# Recognition of a glyoxalase by an antibody Fv

The target was a glyoxalase from Actinomycetota, or possibly one domain of it: MTVTHALASLVVTDLARAEDWYAALLGRAPDARPMAGLLEWHLDSGGVQVFTEPDRAGRSGVTLAVDDLDALAATLTAAGVEHGGPTRATSSRLLQLSDPDGNRVVLTGP

The starting binder paired heavy-chain (HC) and light-chain (LC) variable domains: VH: QVQLQQPGAELVQPGTSVRLSCKASGYTFTNYAMHWVKQRPGQGLEWIGEIFPAYDNANYNEKFKTKATLTVDKSSSTAYMQLSSLTSEDSAVYYCTRDIYRGKRDQYWGQGTLVTVSA VL: DIQMTQSPASLSASVGETVTITCRASGNIYSSLAWYQQKQGKSPQLLVYNADKLADGVPSRFSGSESGTQYSLKINSLQPEDFGSYYCQHRRSSTSTFGSGTKLELK

This is the structural model for those sequences.
């Protein structure tokens, strides 16, 4: 038996607010709503789950690879998502974000 | 061969309750959400709510939160909606419909149950 | 909450014409919009999901499109079986909203 893919779990306090934030980040509405209180976006090599659990919200993290970090940063700015803009790393650039509950979302790309 | 079977009509009296059924066949009942939709004669569609059979949990349109109660019986693959404290405003066709699942571009609707609340 | 404004409320057209029905969202809905057809006395049928994706078995004369917050259903070369009512639907989190509908009638 072999693991085929992974989903990051991002725990939030308010599902509607989180839906708006992650839809702006990922550029689309959720791909699945498997149960009440749970949203999923499915990527080619895995995905993210966003679900409500107020006691545990804000302690999650994920790193997402993107193909055009400048375009995404501009989209996030237009959507009112705060960020400090891309910064350089050794072999790529990074854009560090905090979602509305304080979950750390790091974007990497050229 | 997916089918959602609903009774054709229900005649009920004001102030009572009614429980509408939606019997599913031709697919794994617990894999899909079931939605309920209201349509008054000559009017548009209103979303009532959804239920997730695997977890027996539901979401409701706020307008219907005290009017409708969604349940399932997994052993018979049947979804239910109970409507309480019936008034003439509740006279409508009520549909059940199976949600779209990612990777499958299909949706199924029941034929609807005409609920008539007699004066 | 997001409000959906569907227009026109009714539309008369002849077989062979091309018609367009629109829904406008009060905010960004990220393509989370479906289109349904309902013929008189029948249950609704899905035409389009995710704004522009055609459901299985739907003729290619139907198409969905998106521009900003405006969503359109286009029916090329109307056929007799296309007359009826059309609804858009937006779904968000744990709620769903239908547009008010468009009745497409034979001229």
């Amino acid at each position: 038996m072999t693991v085929t893919h992974a989903l990051a779990s991002l725990v939030v306090t308010d599902l509607a607010r989180a839906e708006d934030w992650y839809a702006a980040l990922l550029g689309r509405a959720p791909d699945a709503r498997p149960m009440a209180g749970l949203l999923e976006w499915h990527l080619d090599s895995g995905g993210v789950q966003v679900f409500t659990e107020p006691d545990r919200a804000g302690r999650s993290g994920v790193t997402l690879a993107v193909d055009d970090l400048d375009a995404l940063a501009a989209t996030l700015t237009a959507a009112g998502v705060e960020h400090g803009g891309p910064t350089r790393a050794t072999s790529s650039r990074l854009l560090q974000l905090s979602d509305p509950d304080g979950n750390r979302v790091v974007l990497t790309g050229p | 061969q997916v089918q959602l079977q609903q009774p054709g009509a229900e005649l009920v009296q004001p102030g009572t309750s009614v429980r509408l059924s939606c019997k599913a066949s031709g697919y794994t009942f617990t894999n899909y959400a079931m939605h309920w939709v209201k349509q008054r004669p000559g009017q548009g569609l209103e979303w009532i709510g959804e239920i997730f059979p695997a977890y027996d949990n539901a979401n409701y349109n706020e307008k219907f939160k005290t009017k409708a109660t969604l349940t399932v019986d997994k052993s018979s693959s049947t979804a239910y909606m109970q409507l309480s404290s019936l008034t003439s405003e509740d006279s409508a066709v009520y549909y059940c419909t199976r949600d779209i699942y990612r990777g499958k571009r299909d949706q199924y609707w029941g034929q609807g149950t005409l609920v008539t609340v007699s004066a | 909450d997001i409000q959906m404004t569907q227009s026109p409320a009714s539309l008369s057209a002849s077989v062979g014409e091309t018609v367009t029905i629109t829904c406008r969202a009060s905010g960004n809905i990220y393509s989370s919009l479906a289109w349904y057809q309902q013929k008189q006395g029948k249950s609704p049928q899905l035409l389009v999901y995710n704004a522009d994706k055609l459901a299985d078995g739907v003729p290619s004369r139907f198409s969905g499109s998106e521009s900003g917050t405006q969503y359109s259903l286009k029916i090329n070369s109307l056929q007799p079986e296309d007359f009826g009512s059309y609804y858009c639907q937006h779904r968000r989190s744990s709620t769903s909203t239908f547009g008010s509908g468009t009745k497409l009638e034979l001229k």

Numbering is sequential along each chain and follows no antibody scheme. Binder residues are marked HC or LC, and unmarked residues belong to the target.

The site comprised a helical stretch from Leu15 to Ala24 and a loop from Gly27 to Gly37. At the start, HC Phe52 lay against Pro34, Met35 and Ala36, with HC Tyr55 also covering Met35. LC Tyr30 rested on Ala23, Ala24, Arg28 and Ala29 and shared a main-chain hydrogen bond with Ala29. LC Arg92 formed a salt bridge with Asp20, LC Ser93 hydrogen-bonded to Glu19, and LC Arg91 sat against Arg33 despite their like charges.

All structures described here, and all gains, losses and ties, were computed rather than measured.

## HC R102D

The HC R102D variant was predicted to bind far worse than the starting design. HC Arg102, in CDR-H3, had only grazed Asp31, and with aspartate in its place the binder could not be positioned reliably. Repulsion between the acids was possible, but so slight a contact explained little. The edit was not kept.

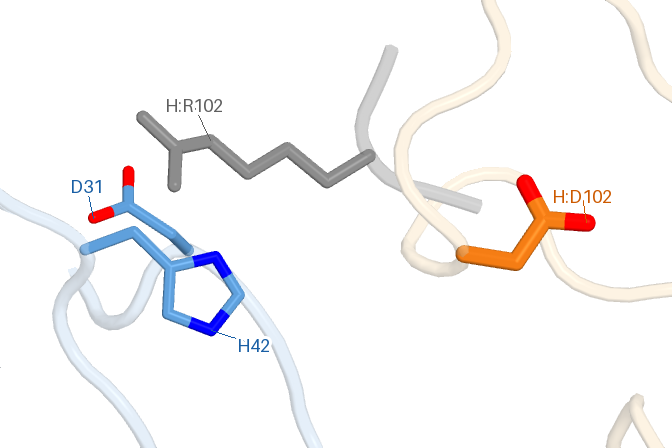
HC R102D laid onto the earlier pose near Asp31 and His42, with the old side chain gray, the new one orange and target residues blue. Throughout, dashed lines are the polar contacts of just the one model drawn; a bond that most other predictions lack is treated as absent in the text.

## LC Y30W/S32D/S93L

If LC Y30W/S32D/S93L went ahead, the starting design was expected to remain much the better binder. The variant had no dependable pose and was dropped. Leucine lacked the hydroxyl that LC Ser93 had offered Glu19, and tryptophan may have fitted poorly where LC Tyr30 had lain. LC Ser32 had merely brushed Ala29 and Arg33. No single edit could be blamed.

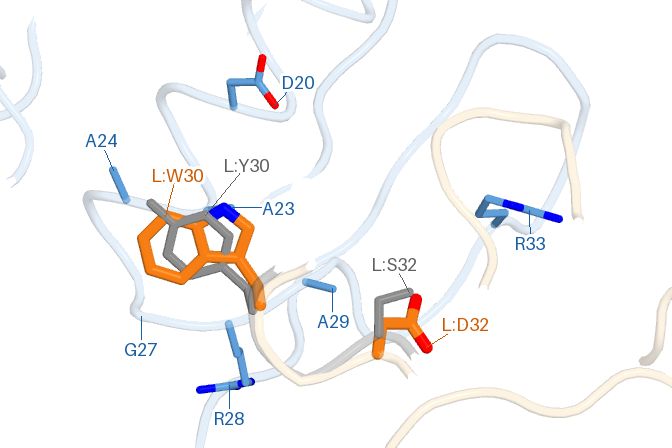
LC Y30W and S32D with Asp20, Ala23, Ala24, Gly27, Arg28, Ala29 and Arg33.

## HC N57D/K104E/D106F

For HC N57D/K104E/D106F, binding was expected to rise, and the variant became the best design so far. HC Asn57 had skimmed Met35 and Ala36, whereas the aspartate settled against Ala36. HC positions 104 and 106 made no lasting target contact before or after. The more negative binder may have suited a loop bearing Arg33, or CDR-H3 may have changed shape, but the three contributions were not separated here.

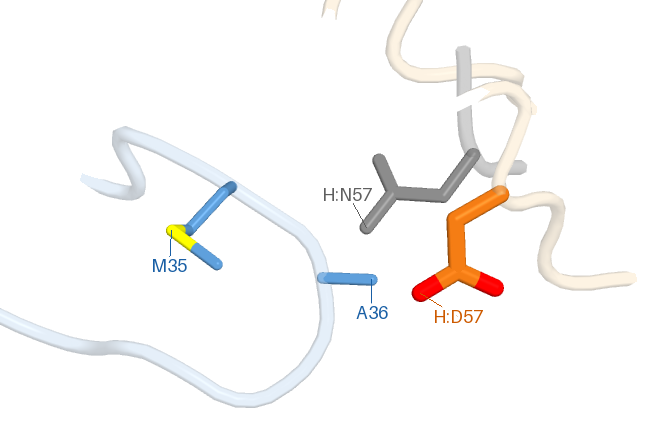
HC N57D with Met35 and Ala36.

## HC R102D on the HC N57D/K104E/D106F background

HC R102D now left the modelled hold on the target tighter than in the best design so far, and it was carried forward. The arginine had only fleetingly met Asp31 and His42, while the aspartate hydrogen-bonded through its backbone to Arg33. LC Arg91 gave up its own backbone bond to Arg33, and LC Tyr30 left Gly27. The same edit had thus given opposite results, perhaps because replacing HC Lys104 and HC Asp106 had altered how the loop sat.

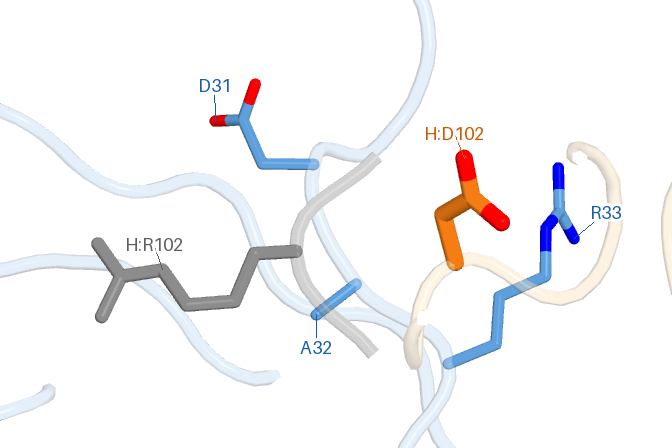
HC R102D with Asp31, Ala32 and Arg33, the old binder laid onto the new pose.

## HC F52V with LC R92K/S94D

The variant combining HC F52V with LC R92K/S94D was predicted to bind far worse than the best design so far and was discarded. HC Val52 reached Met35 but lost Pro34 and Ala36. LC Lys92 kept the Asp20 salt bridge and added contact with Ala16 and Glu19, and LC Asp94 bonded to the Gly37 backbone. LC Arg91 and LC Ser93 also gained hydrogen bonds. Lost aromatic cover plausibly outweighed these additions, although the edits were not tested singly.

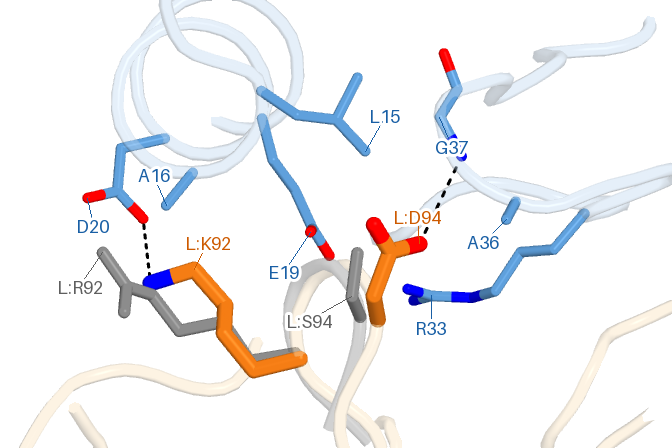
LC R92K and S94D with Leu15, Ala16, Glu19, Asp20, Arg33, Ala36 and Gly37.

## LC S94E

If LC S94E went ahead, the best design so far was expected to be outperformed, and the edit was adopted. LC Ser94, in CDR-L3, had scarcely reached Leu15. Glutamate lay against that leucine and hydrogen-bonded to the Gly37 backbone. Its length probably allowed both, with the methylenes meeting the nonpolar side chain and the carboxylate accepting the bond.

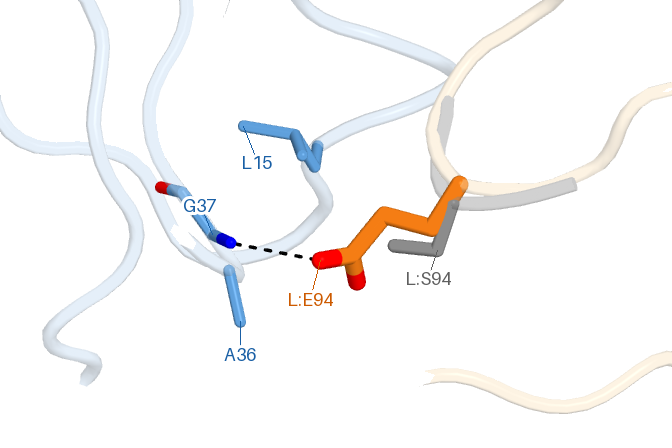
LC S94E with Leu15, Ala36 and Gly37.

## HC D102F

For HC D102F, computed binding fell steeply, so the aspartate stayed. Phenylalanine hardly met Arg33, and both HC position 102 and its neighbour HC Tyr101 lost their backbone bonds to that residue. Contacts gained by LC Tyr30 with Ala29 and by LC Arg91 with Arg33 did not compensate. The bulky, uncharged ring seemed to disturb the fit of CDR-H3 along the target loop.

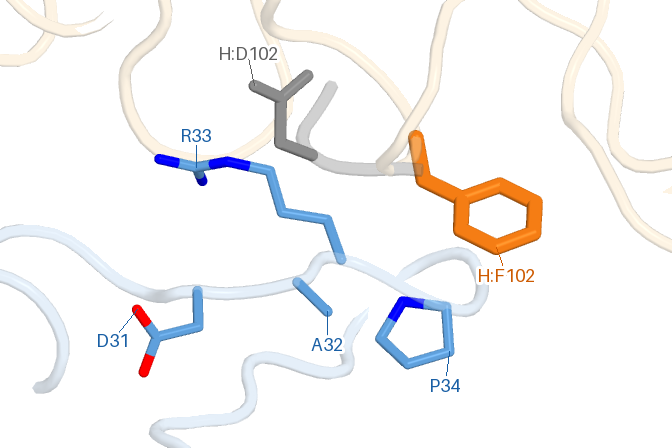
HC D102F with Asp31, Ala32, Arg33 and Pro34.

## LC R91H

LC R91H left the predicted hold looser than in the best design so far and was not retained. Histidine stayed against Arg33 and removed the close pairing of positive charges. HC Asp57 gained contact with Ala36, while LC Ser93 lost a backbone bond to Arg33. Whatever arginine contributed, perhaps through its length and shape, apparently outweighed the repulsion.

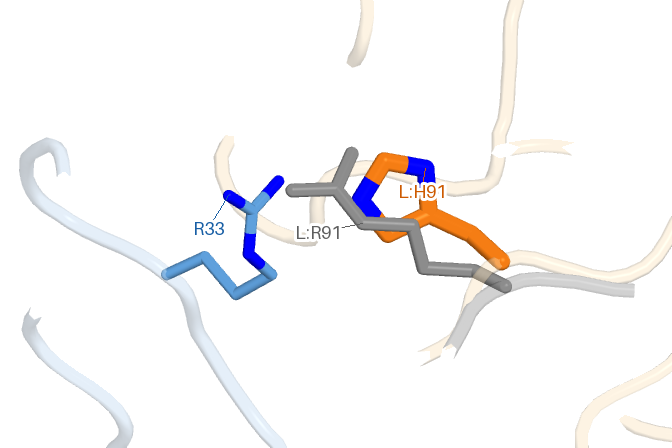
LC R91H with Arg33.

## LC R92P

The LC R92P variant bound far worse in the prediction, and the arginine was kept. The edit removed the charge that had paired with Asp20, and no trustworthy pose emerged. Proline also restricts the backbone, so distortion of CDR-L3 may have added to the loss of the salt bridge.

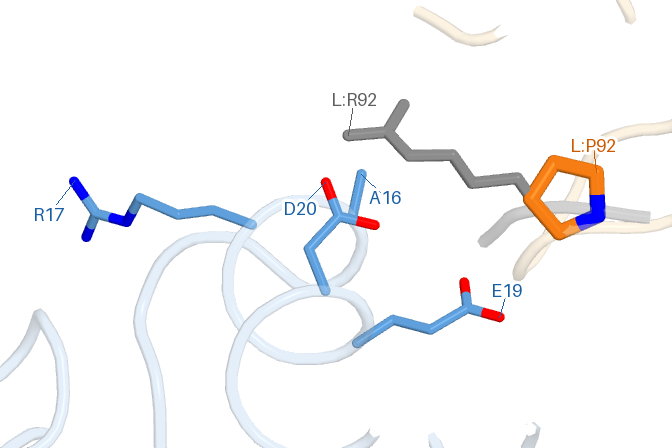
LC R92P with Ala16, Arg17, Glu19 and Asp20.

## HC A33G/D57N/D102R

If HC A33G/D57N/D102R went ahead, the best design so far was predicted to remain the stronger binder by a wide margin, so it stood. HC position 33 made no persistent contact in either form, and HC position 57 remained marginal. HC Arg102 shared a main-chain bond with Arg33 and leaned on Pro34. HC Asn59 and LC Tyr30 gained packing, while HC Tyr101 lost Ala32. The contacts did not explain the decline, though it agreed with the preference for HC Asp102 once the neighbouring loop positions had changed.

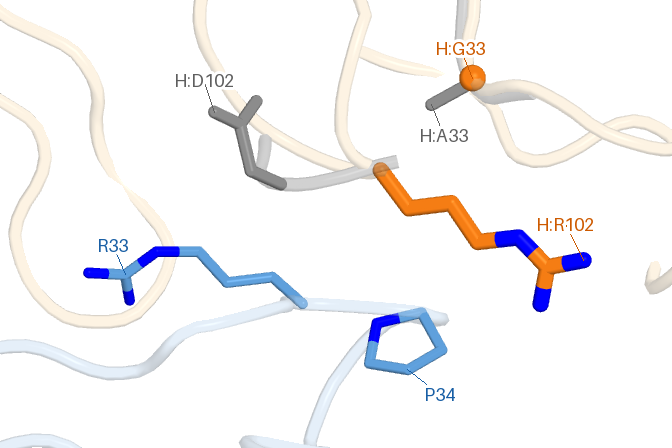
HC D102R and A33G with Arg33 and Pro34, the old binder laid onto the new pose.

## HC F52I/Y55M with LC R91L

For HC F52I/Y55M with LC R91L, binding was expected to fall sharply. The variant could not be placed with confidence and was set aside. Both aromatic rings over Met35 were gone, as was the arginine beside Arg33. Nonpolar character alone seemed insufficient across these positions, but the cost of each edit remained unknown.

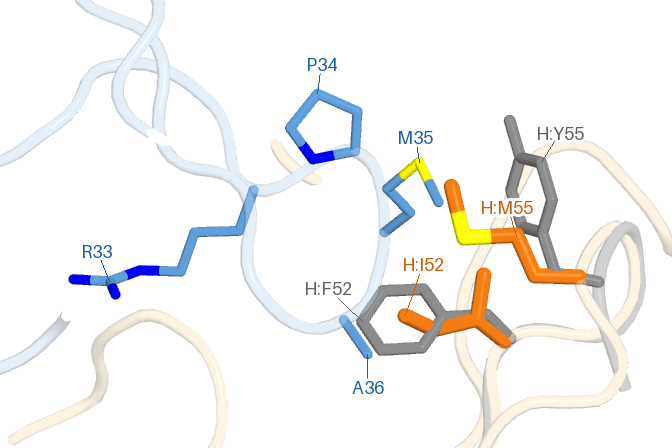
HC F52I and Y55M laid onto the earlier pose, with Arg33, Pro34, Met35 and Ala36.

## LC R91E

LC R91E left the computed hold far looser than in the best design so far and was rejected. Glutamate turned the like-charge pairing into a salt bridge with Arg33, which also gained a bridge to HC Glu50 and contact with HC Phe52. However, Arg33 lost its bonds to the backbones of HC Tyr101, HC Asp102 and LC Ser93. The attraction may have drawn Arg33 out of a more valuable arrangement.

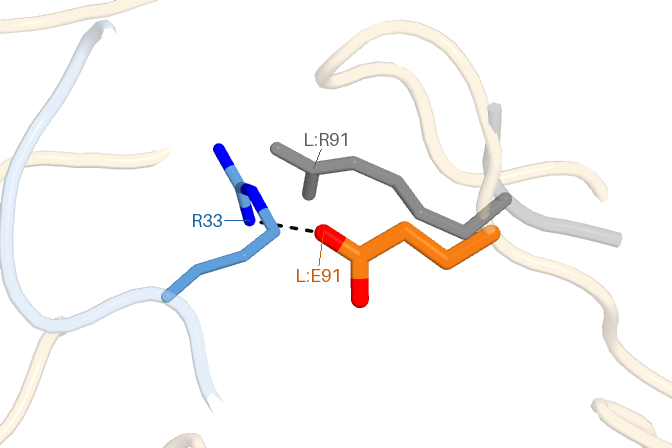
LC R91E with Arg33.

## LC S93N

The LC S93N variant was predicted to bind about as well as the best design so far, and serine was retained. Asparagine preserved the contact with Ala16 and the backbone bond to Glu19 but lost the one to Arg33. That bond therefore appeared dispensable, and its loss alone was unlikely to explain either single edit at LC position 91.

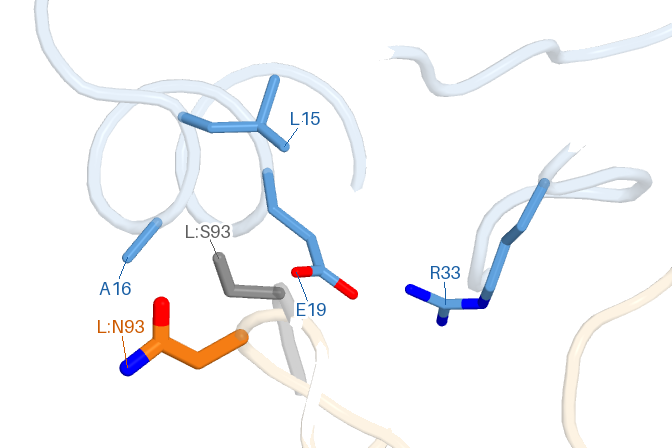
LC S93N with Leu15, Ala16, Glu19 and Arg33.

## HC F52W/G103F with LC R92W

If HC F52W/G103F and LC R92W went ahead, the best design so far was expected to remain by far the better binder. The variant found no convincing pose and was dropped. All three edits added bulk: over Pro34 to Ala36, where HC Gly103 had just reached Arg33, and at Asp20, whose salt-bridge partner was removed. Crowding, the missing charge or both could have been responsible.

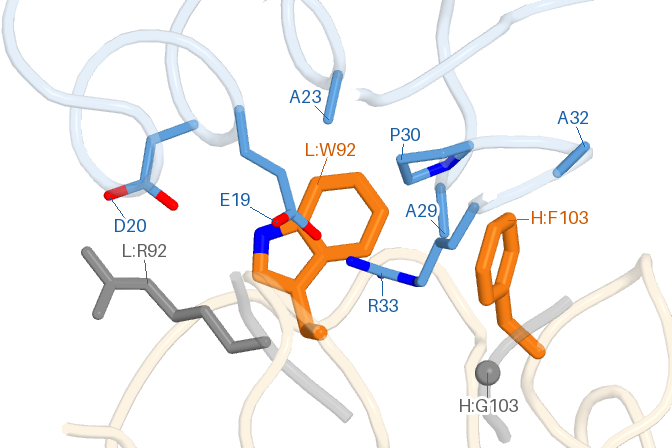
LC R92W and HC G103F laid onto the earlier pose, with target residues including Glu19, Asp20, Ala32 and Arg33.

## HC E104K

For HC E104K, modelled binding fell a long way, and glutamate was kept. Neither residue steadily touched the target, yet with lysine HC Asp102 lost its backbone bond to Arg33. Meanwhile HC Glu50 bridged to Arg33 and LC Tyr30 gained Ala29. This reversal isolated one edit from the earlier accepted trio and suggested that HC Glu104 acted indirectly, through local charge or loop conformation.

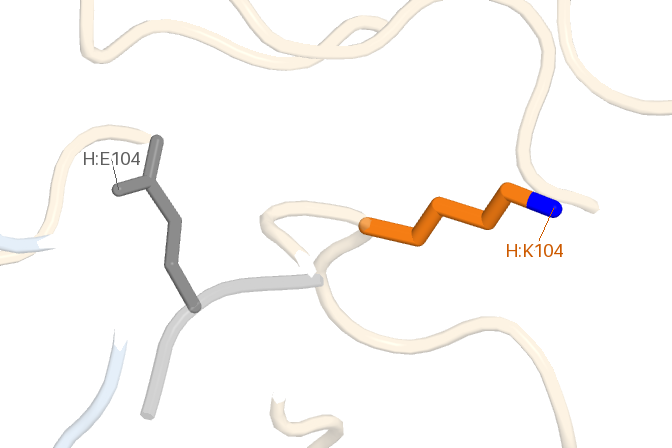
HC E104K, the old binder laid onto the new pose, with no target residue close enough to draw.

## The final design and the target's preferences

The best design overall carried HC N57D/R102D/K104E/D106F and LC S94E: VH: QVQLQQPGAELVQPGTSVRLSCKASGYTFTNYAMHWVKQRPGQGLEWIGEIFPAYDDANYNEKFKTKATLTVDKSSSTAYMQLSSLTSEDSAVYYCTRDIYDGERFQYWGQGTLVTVSA VL: DIQMTQSPASLSASVGETVTITCRASGNIYSSLAWYQQKQGKSPQLLVYNADKLADGVPSRFSGSESGTQYSLKINSLQPEDFGSYYCQHRRSETSTFGSGTKLELK

It was predicted to bind far better than the start, with moderate confidence in the modelled interface.

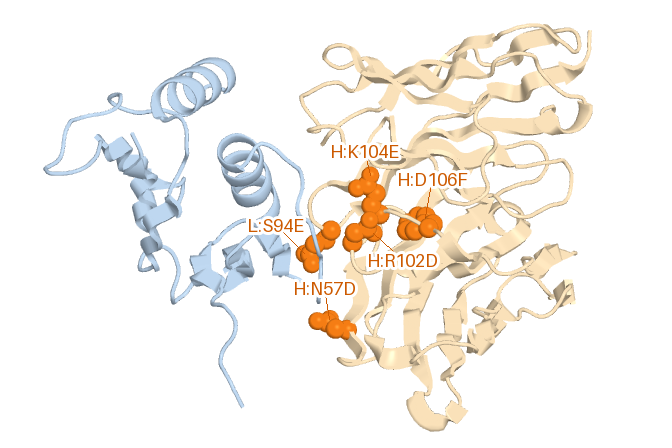
The final complex, with the target pale blue, the binder pale orange and side chains that differ from the start as orange spheres.

Along the helix, the predictions favored a positive side chain at LC 92 for Asp20, serine or asparagine at LC 93, and glutamate at LC 94 to span Leu15 and Gly37. They also favored keeping HC Phe52 and HC Tyr55 over the Met35 patch and LC Tyr30 against Ala23, Ala24 and Arg28, although these rings were only ever replaced alongside other edits.

Around Arg33, they favored backbone hydrogen bonds from HC Tyr101 and HC Asp102, with LC Arg91 alongside and HC Glu104 in indirect support. Aspartate at HC 102 helped only after HC N57D/K104E/D106F. The predictions argued against phenylalanine at HC 102, lysine at HC 104 and proline at LC 92, and against replacing LC Arg91, even where doing so created a salt bridge.